# Nineteen rounds of changes to a nanobody against a coiled coil protein

The target is a coiled coil domain-containing protein from Flavobacteriales, and the binder is a nanobody; residues are numbered sequentially along each chain.

Target sequence: MDTNELKQKFQEQIENTKKELEILKGKAEELSGDAKAELEEKSKLLEEKLEEAEGKWDEIKDLAEDKLDDLKSDLSEFWDSAKSKLDDLF

Starting nanobody, the first parent sequence: EVQLQASGGGLVQAGGSLRLSCAASRSISSLLVMGWYRQAPGKQRELVASILSSGLTIYPDSVKGRFAISRDNAENTVYLQMNSLKPEDTAVYYCNTVDTTGREFWGQGTQVTVSS

Predicted starting complex, target first:
Amino acid sequence: MDTNELKQKFQEQIENTKKELEILKGKAEELSGDAKAELEEKSKLLEEKLEEAEGKWDEIKDLAEDKLDDLKSDLSEFWDSAKSKLDDLF
Amino acid sequence: EVQLQASGGGLVQAGGSLRLSCAASRSISSLLVMGWYRQAPGKQRELVASILSSGLTIYPDSVKGRFAISRDNAENTVYLQMNSLKPEDTAVYYCNTVDTTGREFWGQGTQVTVSS
């Protein structure tokens, strides 16, 4: 995977996460009780991960190719960890 | 425009199971969310289950642990497995979807009747 593909994948993951967060917030308004509280908590966790991802994007968006190669595994682990934690909560 | 076809309803004894199907007229991979709502006579329509394109699922307290939503992208179909059915689950069940522009589409209802 070259550096342009890495950047594109990261941006796609951010955009998909934003869409998912909007859906979760809307569904929380249709719920009540424990289900609503759980969904609001999971939405907050996803929002925090989205903020972290956006911060990481700001750090990497203008980096040269050799510096991005050094970060590939860290970026992949970041998204794998976020997805695994969200799957455990649902 | 998305057309949805719901099926699988029927009469079942309390404690029994049913599986509802919702077939879409286009690829469900282009839809943000698919789900099921139900409406009993004289009551407001309520959310029963949703599944996001990522595979995340959402359930209200009233059905959590008893109902399971799933999807089959190859068949463009979403399923609702309903277990441990109770008389209060009696309702018309509707599937719906929201596309990437935020438009909602609804299927025709399928009747589920749970006898004691």
């Amino acid at each position: 995977m070259d550096t342009n593909e890495l950047k594109q994948k990261f941006q796609e993951q951010i955009e998909n996460t934003k869409k998912e967060l909007e859906i979760l917030k809307g569904k929380a308004e249709e719920l009540s009780g424990d289900a609503k509280a759980e969904l609001e908590e999971k939405s907050k966790l996803l929002e925090e991960k989205l903020e972290e991802a956006e911060g990481k994007w700001d750090e990497i968006k203008d980096l040269a190719e050799d510096k991005l190669d050094d970060l590939k595994s860290d970026l992949s682990e970041f998204w794998d960890s976020a997805k695994s934690k969200l799957d455990d909560l649902f | 425009e998305v057309q949805l076809q719901a099926s699988g309803g029927g009469l079942v004894q309390a404690g029994g199971s049913l599986r509802l199907s919702c077939a879409a007229s286009r690829s469900i991979s282009s839809l943000l969310v698919m789900g099921w709502y139900r409406q009993a006579p004289g009551k407001q329509r309520e959310l029963v289950a949703s599944i996001l394109s990522s595979g995340l699922t959402i359930y209200p307290d009233s059905v959590k642990g008893r109902f399971a939503i799933s999807r089959d992208n190859a068949e463009n179909t979403v399923y609702l497995q309903m277990n441990s059915l109770k008389p209060e689950d009696t309702a018309v069940y509707y599937c719906n979807t929201v596309d990437t522009t935020g438009r909602e589409f609804w299927g025709q209802g399928t009747q589920v009747t749970v006898s004691s």

Nothing here was tested at the bench: the structures, and every effect on binding, are a model's predictions.

1. The first variant carried three mutations, S50G, L52F and I58D, all in CDR2. It ranked far worse, so the parent sequence stayed as it was. In the parent, the binder's Leu52 packed against the target's Glu20 and Leu24, its Ile58 sat against Lys27 and Leu39, and its Ser50 only grazed Lys27. With the mutations in place, the model no longer settled on a trustworthy binding pose. Asp58 put a charged group where a greasy side chain had met Leu39, which may have hurt, but the three changes cannot be separated.

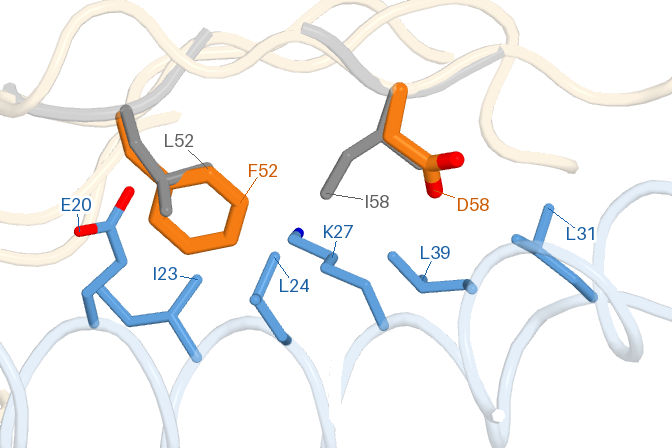
I58D and L52F laid onto the earlier design's pose, old side chains gray, new ones orange, and target residues Glu20, Ile23, Leu24, Lys27, Leu31 and Leu39 blue. Only one of the repeated predictions is pictured each time, with dashes for its possible hydrogen bonds; the text follows the consensus of the predictions, so the two can differ.

2. Next came L32F in CDR1 with L52V and S54A in CDR2. The calculation strongly disfavored this variant, and the parent was kept. The binder's Leu32 had rested on the target's Lys19 and Ile23, Leu52 on Glu20 and Leu24, and Ser54 had formed a hydrogen bond to Glu20. None of these contacts could be assigned with confidence afterwards. Phenylalanine's ring is wider than leucine's side chain and may have fitted poorly at position 32, though either of the other mutations could also be responsible.

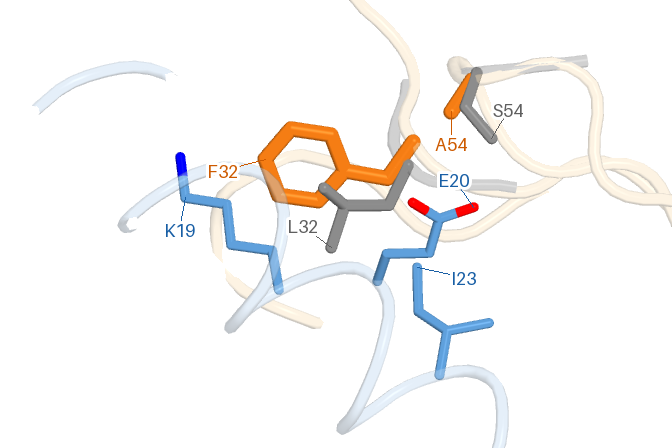
L32F and S54A laid onto the earlier design's pose, with target residues Lys19, Glu20 and Ile23.

3. The third variant combined V33Y in CDR1 with L52V and T57W in CDR2. It ranked worse than the parent, which was retained. Here a pose did survive, but it shifted. The binder's Tyr33 kept Val33's contact with the target's Ile23 and added Leu24 and Lys27, while Val52 held on to Glu20 and Leu24. Trp57 formed a hydrogen bond to Lys42 through its backbone, where Thr57 had only brushed Phe90. Elsewhere, Leu32 gained Asn16 and Glu20, and Ile58 gained Glu38. Against that, the binder's Tyr37 lost its hydrogen bonds to Lys27 and Glu30 and its packing on Glu30. Losing those polar contacts probably outweighed the gains.

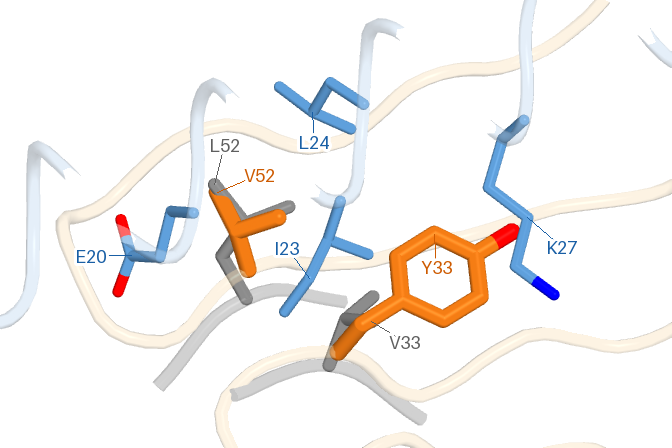
L52V and V33Y, with the old binder laid onto the new pose and target residues Glu20, Ile23, Leu24 and Lys27.

4. Then L32W in CDR1 was joined by S50G and Y59W in CDR2. This one ranked far worse, and the parent carried on unchanged. The binder's Leu32 had packed on the target's Lys19 and Ile23; Ser50 had made slight contact with Lys27, and Tyr59 with Leu31 and Ala35. The model gave no reliable placement for the replacements. Tryptophan is much larger than leucine, so crowding at position 32 is a reasonable suspicion, but not one this combination can prove.

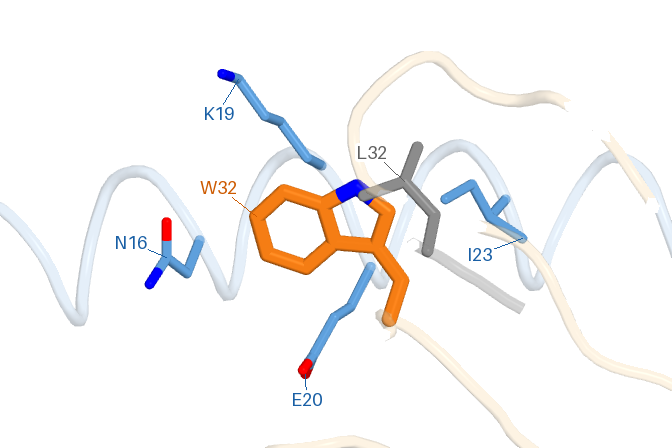
L32W, with target residues Asn16, Lys19, Glu20 and Ile23.

5. A single CDR2 mutation followed, L56Y. It ranked better and became the new parent sequence. The binder's Leu56 had touched only the target's Phe90. Tyr56 packed on Phe90 as well as Leu24, Leu39 and Lys42. With nothing else altered, the improvement belongs to this mutation. The likely reason is size: the larger aromatic side chain covers more of the surface between the helix and Phe90.

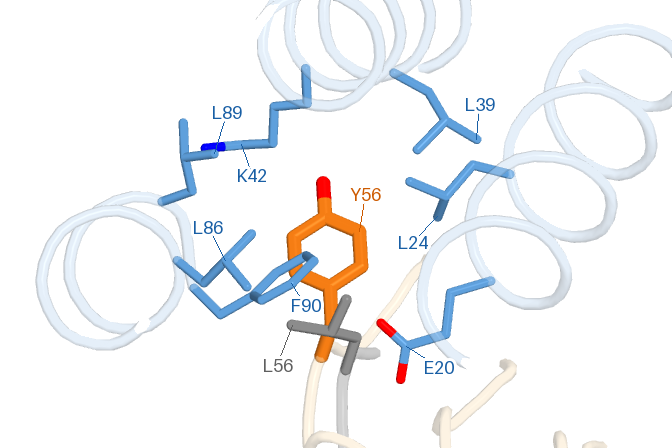
L56Y, with target residues Glu20, Leu24, Leu39, Lys42, Leu86, Leu89 and Phe90.

6. On that new parent, V33A in CDR1 was combined with S53N and Y59F in CDR2. The variant ranked about level, and the parent was not replaced. All three contacts thinned. The binder's Ala33 only grazed the target's Ile23, where Val33 had packed. Asn53 made slight contact with Glu20, where Ser53 had formed a hydrogen bond. Phe59 kept a light touch on Ala35 but not on Leu31. Since so little changed in rank, these contacts probably contribute modestly, unless a gain from one mutation hid a loss from another.

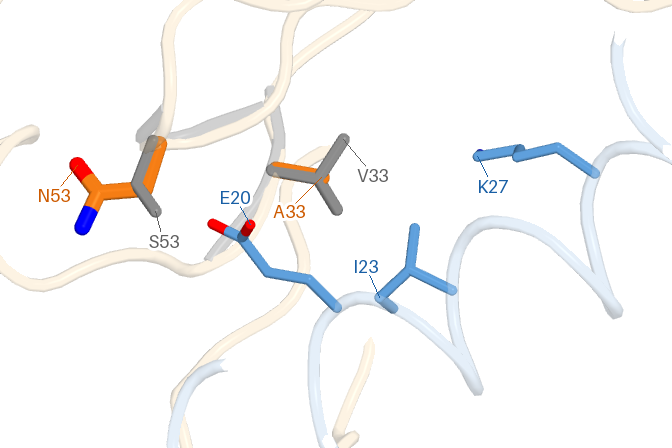
V33A and S53N, with target residues Glu20, Ile23 and Lys27.

7. S54H, in CDR2, was tried alone. The calculation saw essentially no difference, and the parent stayed. In that parent, the binder's Ser54 formed a hydrogen bond to the target's Glu20 and packed on Phe90. His54 did both and also packed against Glu20. Histidine is larger than serine but still polar, which probably explains why it could take over the same role. The extra contact brought no predicted benefit by itself.

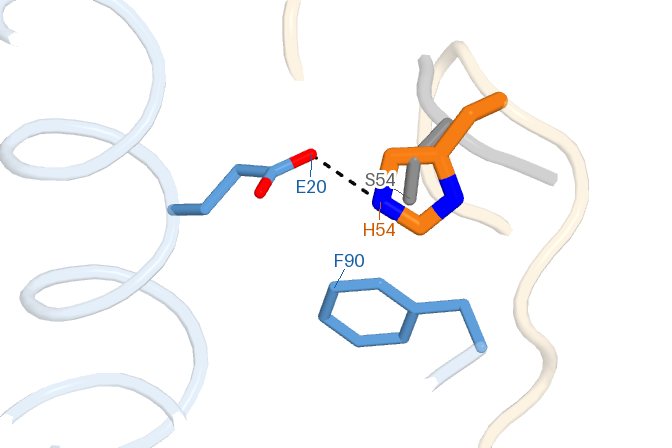
S54H, with target residues Glu20 and Phe90.

8. L52I and Y56F in CDR2 were made together with T101S in CDR3. This variant ranked worse, and the parent was kept. The binder's Leu52 had packed on the target's Glu20, Ile23 and Leu24; Ile52 only skimmed the last two. Ser54 lost its hydrogen bond to Glu20. Phe56 kept all four of Tyr56's partners, and residue 101 had no steady contact before or after. Phenylalanine lacks tyrosine's hydroxyl group, and that may have mattered, but the contacts do not show it and the mutations were not separated.

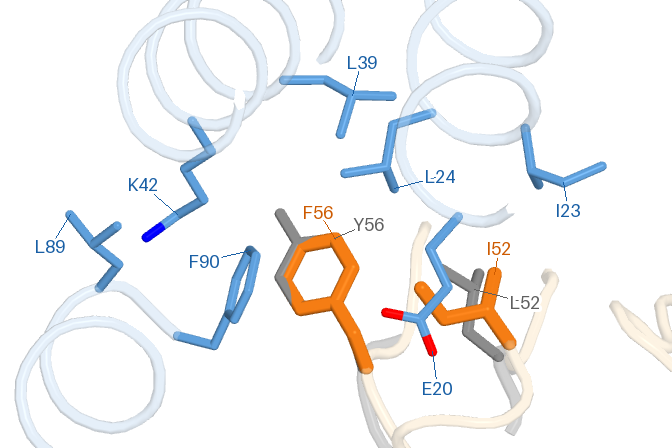
Y56F and L52I, with target residues Glu20, Ile23, Leu24, Leu39, Lys42, Leu89 and Phe90.

9. G102L, a lone mutation in CDR3, came next. It ranked about the same as the parent, which therefore remained. Gly102 had made no steady contact with the target, whereas Leu102 packed on Lys19, and the binder's Val98 now packed on Ile23. In exchange, Leu52 let go of Glu20, and Ser54 lost its hydrogen bond to that same residue. The new greasy contacts and the lost ones near Glu20 seem to have roughly cancelled out.

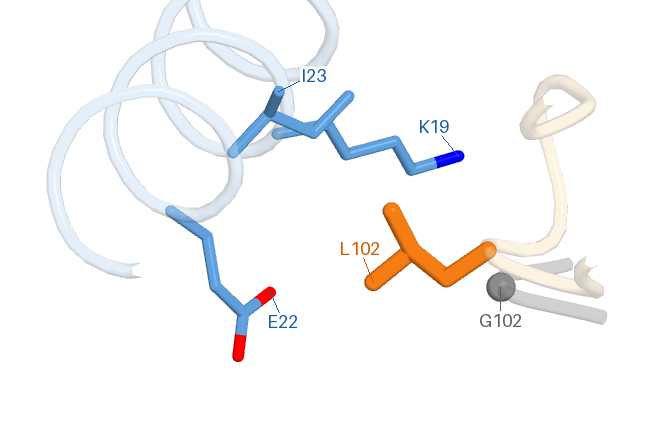
G102L, with target residues Lys19, Glu22 and Ile23.

10. V33I, in CDR1, was also tested singly. It was disfavored by the calculation, and the parent went forward again. On contacts alone this is puzzling: the binder's Ile33 kept the target's Ile23 and added Lys27. Isoleucine is slightly larger than valine, so space at this position may be tight. That would fit the earlier variants, in which the small Ala33 was tolerated and the bulky Tyr33 was part of a decline.

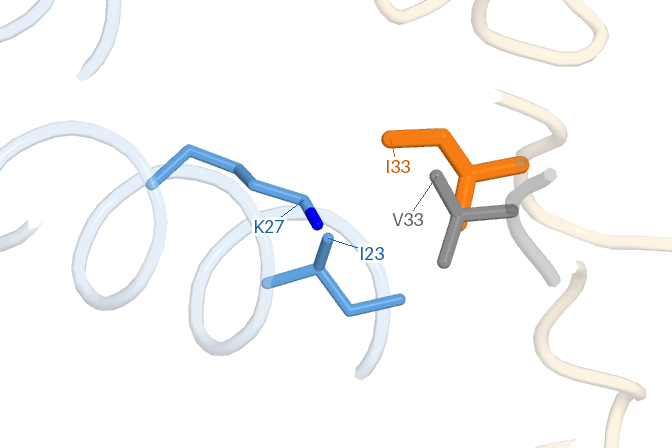
V33I, with target residues Ile23 and Lys27.

11. Three CDR2 mutations were combined here: Y56L, I58T and Y59R. The result ranked far worse, with no change of parent. The binder's Tyr56 had packed on the target's Leu24, Leu39, Lys42 and Phe90, Ile58 on Lys27 and Leu39, and Tyr59 had lightly touched Leu31 and Ala35. No dependable pose remained. Leu56 was simply the starting residue, which had supported a pose before, so it is unlikely to explain the whole collapse. How the blame divides between Thr58 and Arg59 is unresolved.

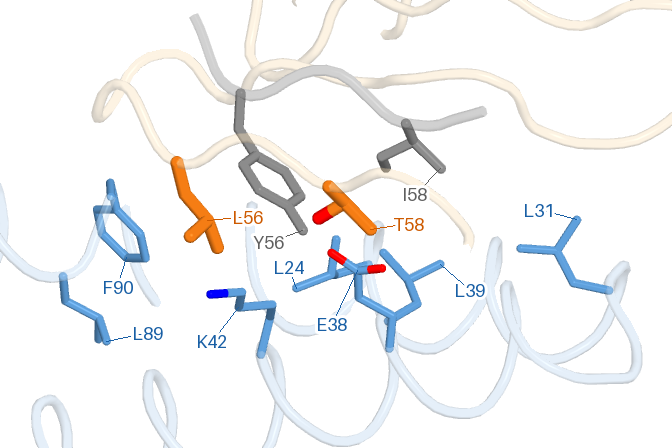
Y56L and I58T, with target residues Leu24, Leu31, Glu38, Leu39, Lys42, Leu89 and Phe90.

12. Another CDR2 trio followed: S50R, L52Y and Y56G. It was heavily disfavored by the calculation, and the parent held its place. In the parent, the binder's Ser50 formed a hydrogen bond to the target's Lys27, Leu52 packed on Glu20, Ile23 and Leu24, and Tyr56 covered Leu24, Leu39, Lys42 and Phe90. None of that could be confidently placed in the variant. Glycine has no side chain to stand in for the tyrosine ring, a probable part of the loss, but Arg50 and Tyr52 were changed at the same time.

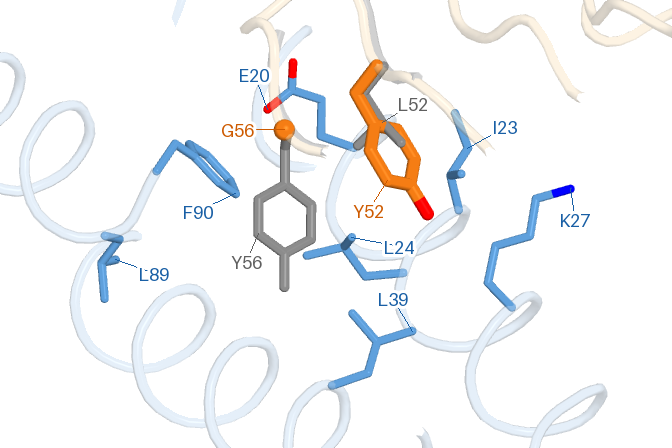
L52Y and Y56G laid onto the earlier design's pose, with target residues Glu20, Ile23, Leu24, Lys27, Leu39, Leu89 and Phe90.

13. L32M, in CDR1, was examined by itself. It ranked about the same, so the parent was left alone. The binder's Met32 packed on the target's Lys19 and Ile23, exactly as Leu32 had. Both side chains are greasy and similar in size, which is probably why the exchange was neutral.

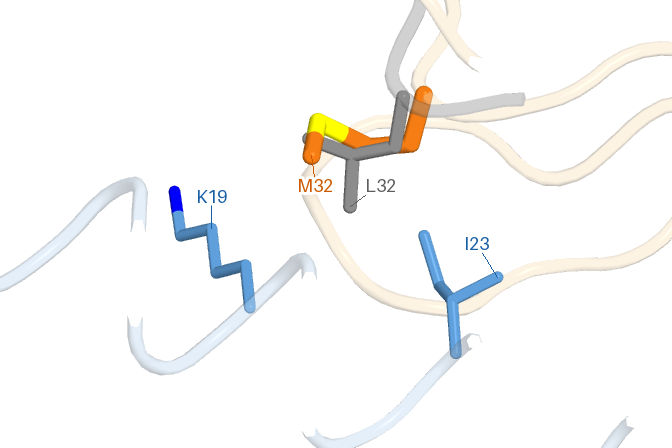
L32M, with target residues Lys19 and Ile23.

14. V33M in CDR1 was put together with Y56L and I58W in CDR2. The variant ranked far worse, and the parent survived. The binder's Val33 had packed on the target's Ile23, Tyr56 on Leu24, Leu39, Lys42 and Phe90, and Ile58 on Lys27 and Leu39. The model lost its confident pose. Tryptophan is far bulkier than isoleucine and may not fit at position 58, although Met33 and Leu56 cannot be excluded as contributors.

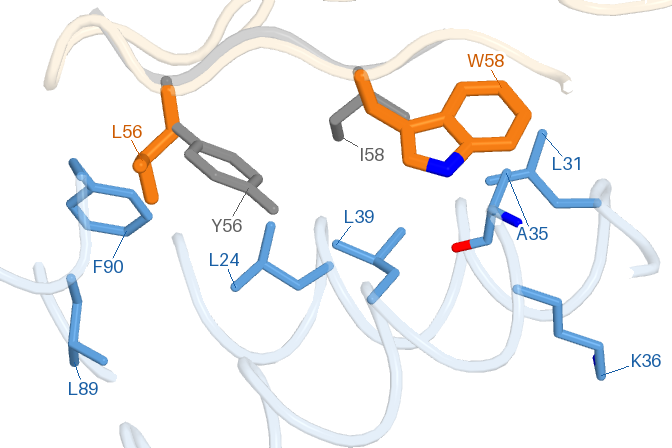
I58W and Y56L laid onto the earlier design's pose, with target residues Leu24, Leu31, Ala35, Lys36, Leu39, Leu89 and Phe90.

15. The next set was L52Q and Y59D in CDR2 with T100F in CDR3. It too ranked far worse, leaving the parent in place. The binder's Leu52 had packed on the target's Glu20, Ile23 and Leu24, Tyr59 had just reached Leu31 and Ala35, and Thr100 had offered a backbone hydrogen bond to Lys19. No credible pose was left from which to read new contacts. Polar Gln52 is a poor match for greasy Ile23 and Leu24, a plausible share of the damage, with the other two mutations still under suspicion.

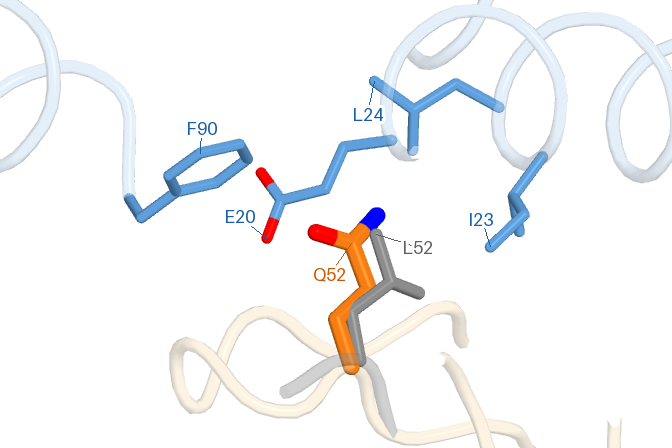
L52Q laid onto the earlier design's pose, with target residues Glu20, Ile23, Leu24 and Phe90.

16. L32V in CDR1 was combined with S54Y and I58A in CDR2. The calculation disfavored it by a wide margin, and the parent was unchanged. The binder's Leu32 had packed on the target's Lys19 and Ile23, Ser54 had bonded to Glu20 and packed on Phe90, and Ile58 had packed on Lys27 and Leu39. Confidence in the pose disappeared. Alanine at 58 is too small to replace much of isoleucine's greasy surface, which may have contributed, but this trio does not isolate it.

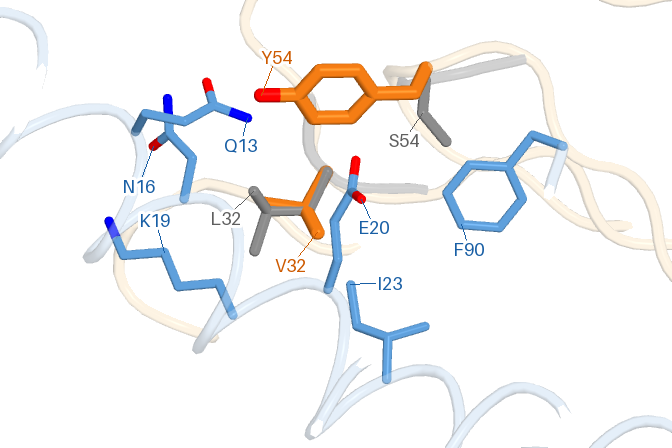
S54Y and L32V laid onto the earlier design's pose, with target residues Gln13, Asn16, Lys19, Glu20, Ile23 and Phe90.

17. S53T, in CDR2, was made on its own. It ranked about level with the parent, which stayed. The binder's Ser53 had formed a hydrogen bond to the target's Glu20, and Thr53 made no steady contact at all. Losing that bond without a clear penalty suggests that it adds little to the predicted binding.

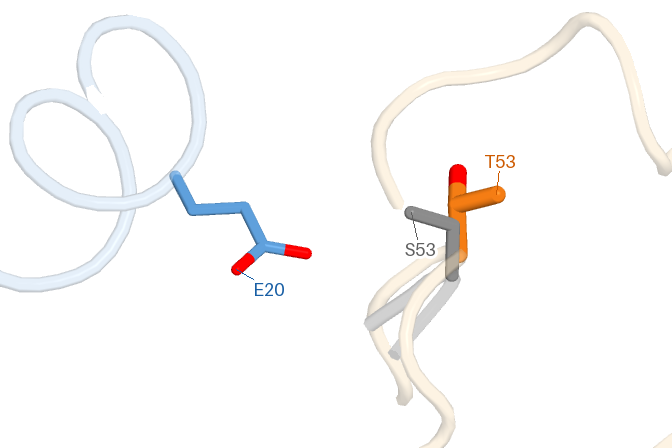
S53T, with target residue Glu20.

18. V33A in CDR1, L52I in CDR2 and T100S in CDR3 were tested together. The variant ranked about the same, and the parent was retained. The binder's Ala33 only grazed the target's Ile23; Ile52 packed on Leu24 and Phe90 but gave up Glu20 and Ile23; Ser100 lightly touched Lys19 without the earlier backbone hydrogen bond. Ser54 also lost its bond to Glu20. In return, Ser50 packed on Lys27 and Val98 on Ile23. These gains may have offset the losses.

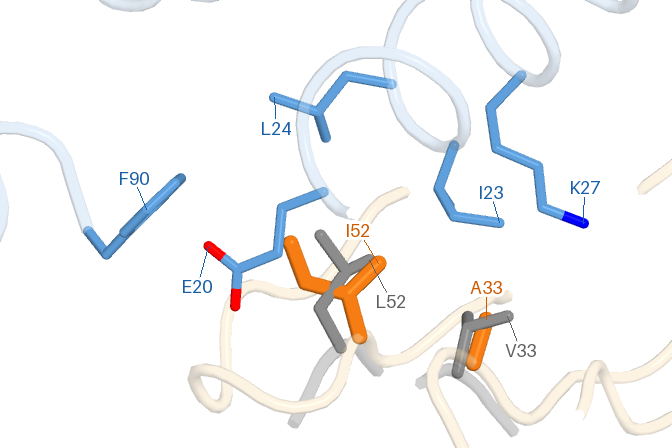
L52I and V33A, with target residues Glu20, Ile23, Leu24, Lys27 and Phe90.

19. L32M in CDR1, S54H in CDR2 and V98I in CDR3 were combined. This variant ranked better and replaced the parent. The binder's Met32 packed on the target's Lys19 and Ile23 and now also on Glu20. His54 kept the hydrogen bond to Glu20 and the packing on Phe90, and Ile98 just reached Ile23, where Val98 had made no steady contact. L32M and S54H had each been neutral alone, while V98I was never tested alone. The gain may come from Ile98 or from the three acting together.

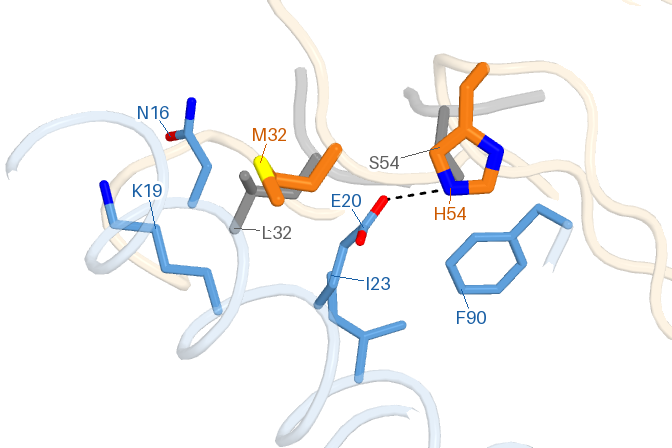
L32M and S54H, with target residues Asn16, Lys19, Glu20, Ile23 and Phe90.

That last variant was the best of the series. It carries L32M, S54H, L56Y and V98I, and it ranked far better than the starting nanobody, with moderate confidence in its predicted interface.

Final nanobody: EVQLQASGGGLVQAGGSLRLSCAASRSISSLMVMGWYRQAPGKQRELVASILSHGYTIYPDSVKGRFAISRDNAENTVYLQMNSLKPEDTAVYYCNTIDTTGREFWGQGTQVTVSS

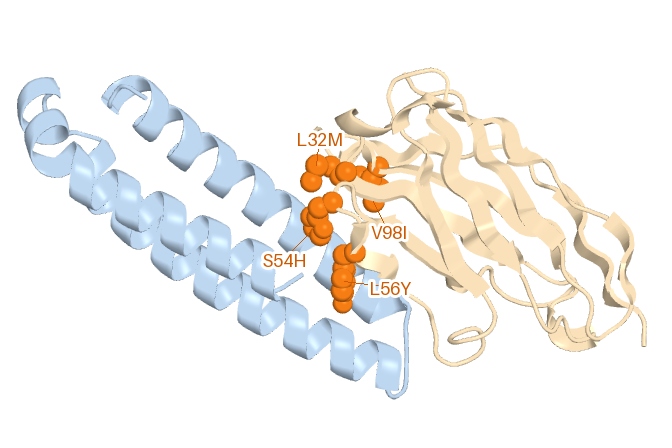
The whole final complex, target pale blue and binder pale orange, with the side chains that differ from the start shown as orange spheres.

So what does this target want from a binder? The predictions favor a mostly greasy CDR surface laid along the target's helix from Lys19 to Lys42 and reaching over to Phe90, with polar contacts around it. The clearest lesson is at binder position 56, where a large aromatic side chain is favored: tyrosine beat leucine in a clean, single comparison. Phenylalanine made the same contacts but appeared only in a mixed variant that ranked worse, so the value of the hydroxyl remains open.

Position 32 wants a flexible, greasy side chain of medium size against Lys19 and Ile23. Leucine and methionine were interchangeable there, while phenylalanine, tryptophan and valine appeared only in combinations that failed. Position 33 wants something small. Valine served well, alanine was tolerated in two combinations, and isoleucine alone ranked worse. Position 52 seems to want a greasy side chain facing Leu24. Leucine is the safest choice, isoleucine gave mixed results, and every variant with phenylalanine, tyrosine or glutamine there collapsed, always alongside other mutations.

Position 58 looks best left as isoleucine, packed on Lys27 and Leu39. Aspartate, threonine, tryptophan and alanine all came with severe losses, though never alone. At position 54, a polar side chain able to bond with Glu20 suits the site, and serine and histidine both managed it. That bond is not strictly required, since two variants lost it and still ranked level. The bond from Ser53 appears dispensable too.

Around the edge, the binder's Tyr37 bonds to Lys27 and Glu30, Lys64 pairs with the oppositely charged Glu38, and the side chain of Asp61 bonds to the backbone of Asp34 and Ala35, despite sitting near Asp34's like charge. Leu47 and Pro60 pack on Leu31. None of these five was ever mutated, so keeping them is caution rather than a tested result.

What the predictions advise against is bulk at position 33, and replacing several CDR2 contact residues at once. Many such combinations lost their pose, and they leave little way of telling which mutation was to blame.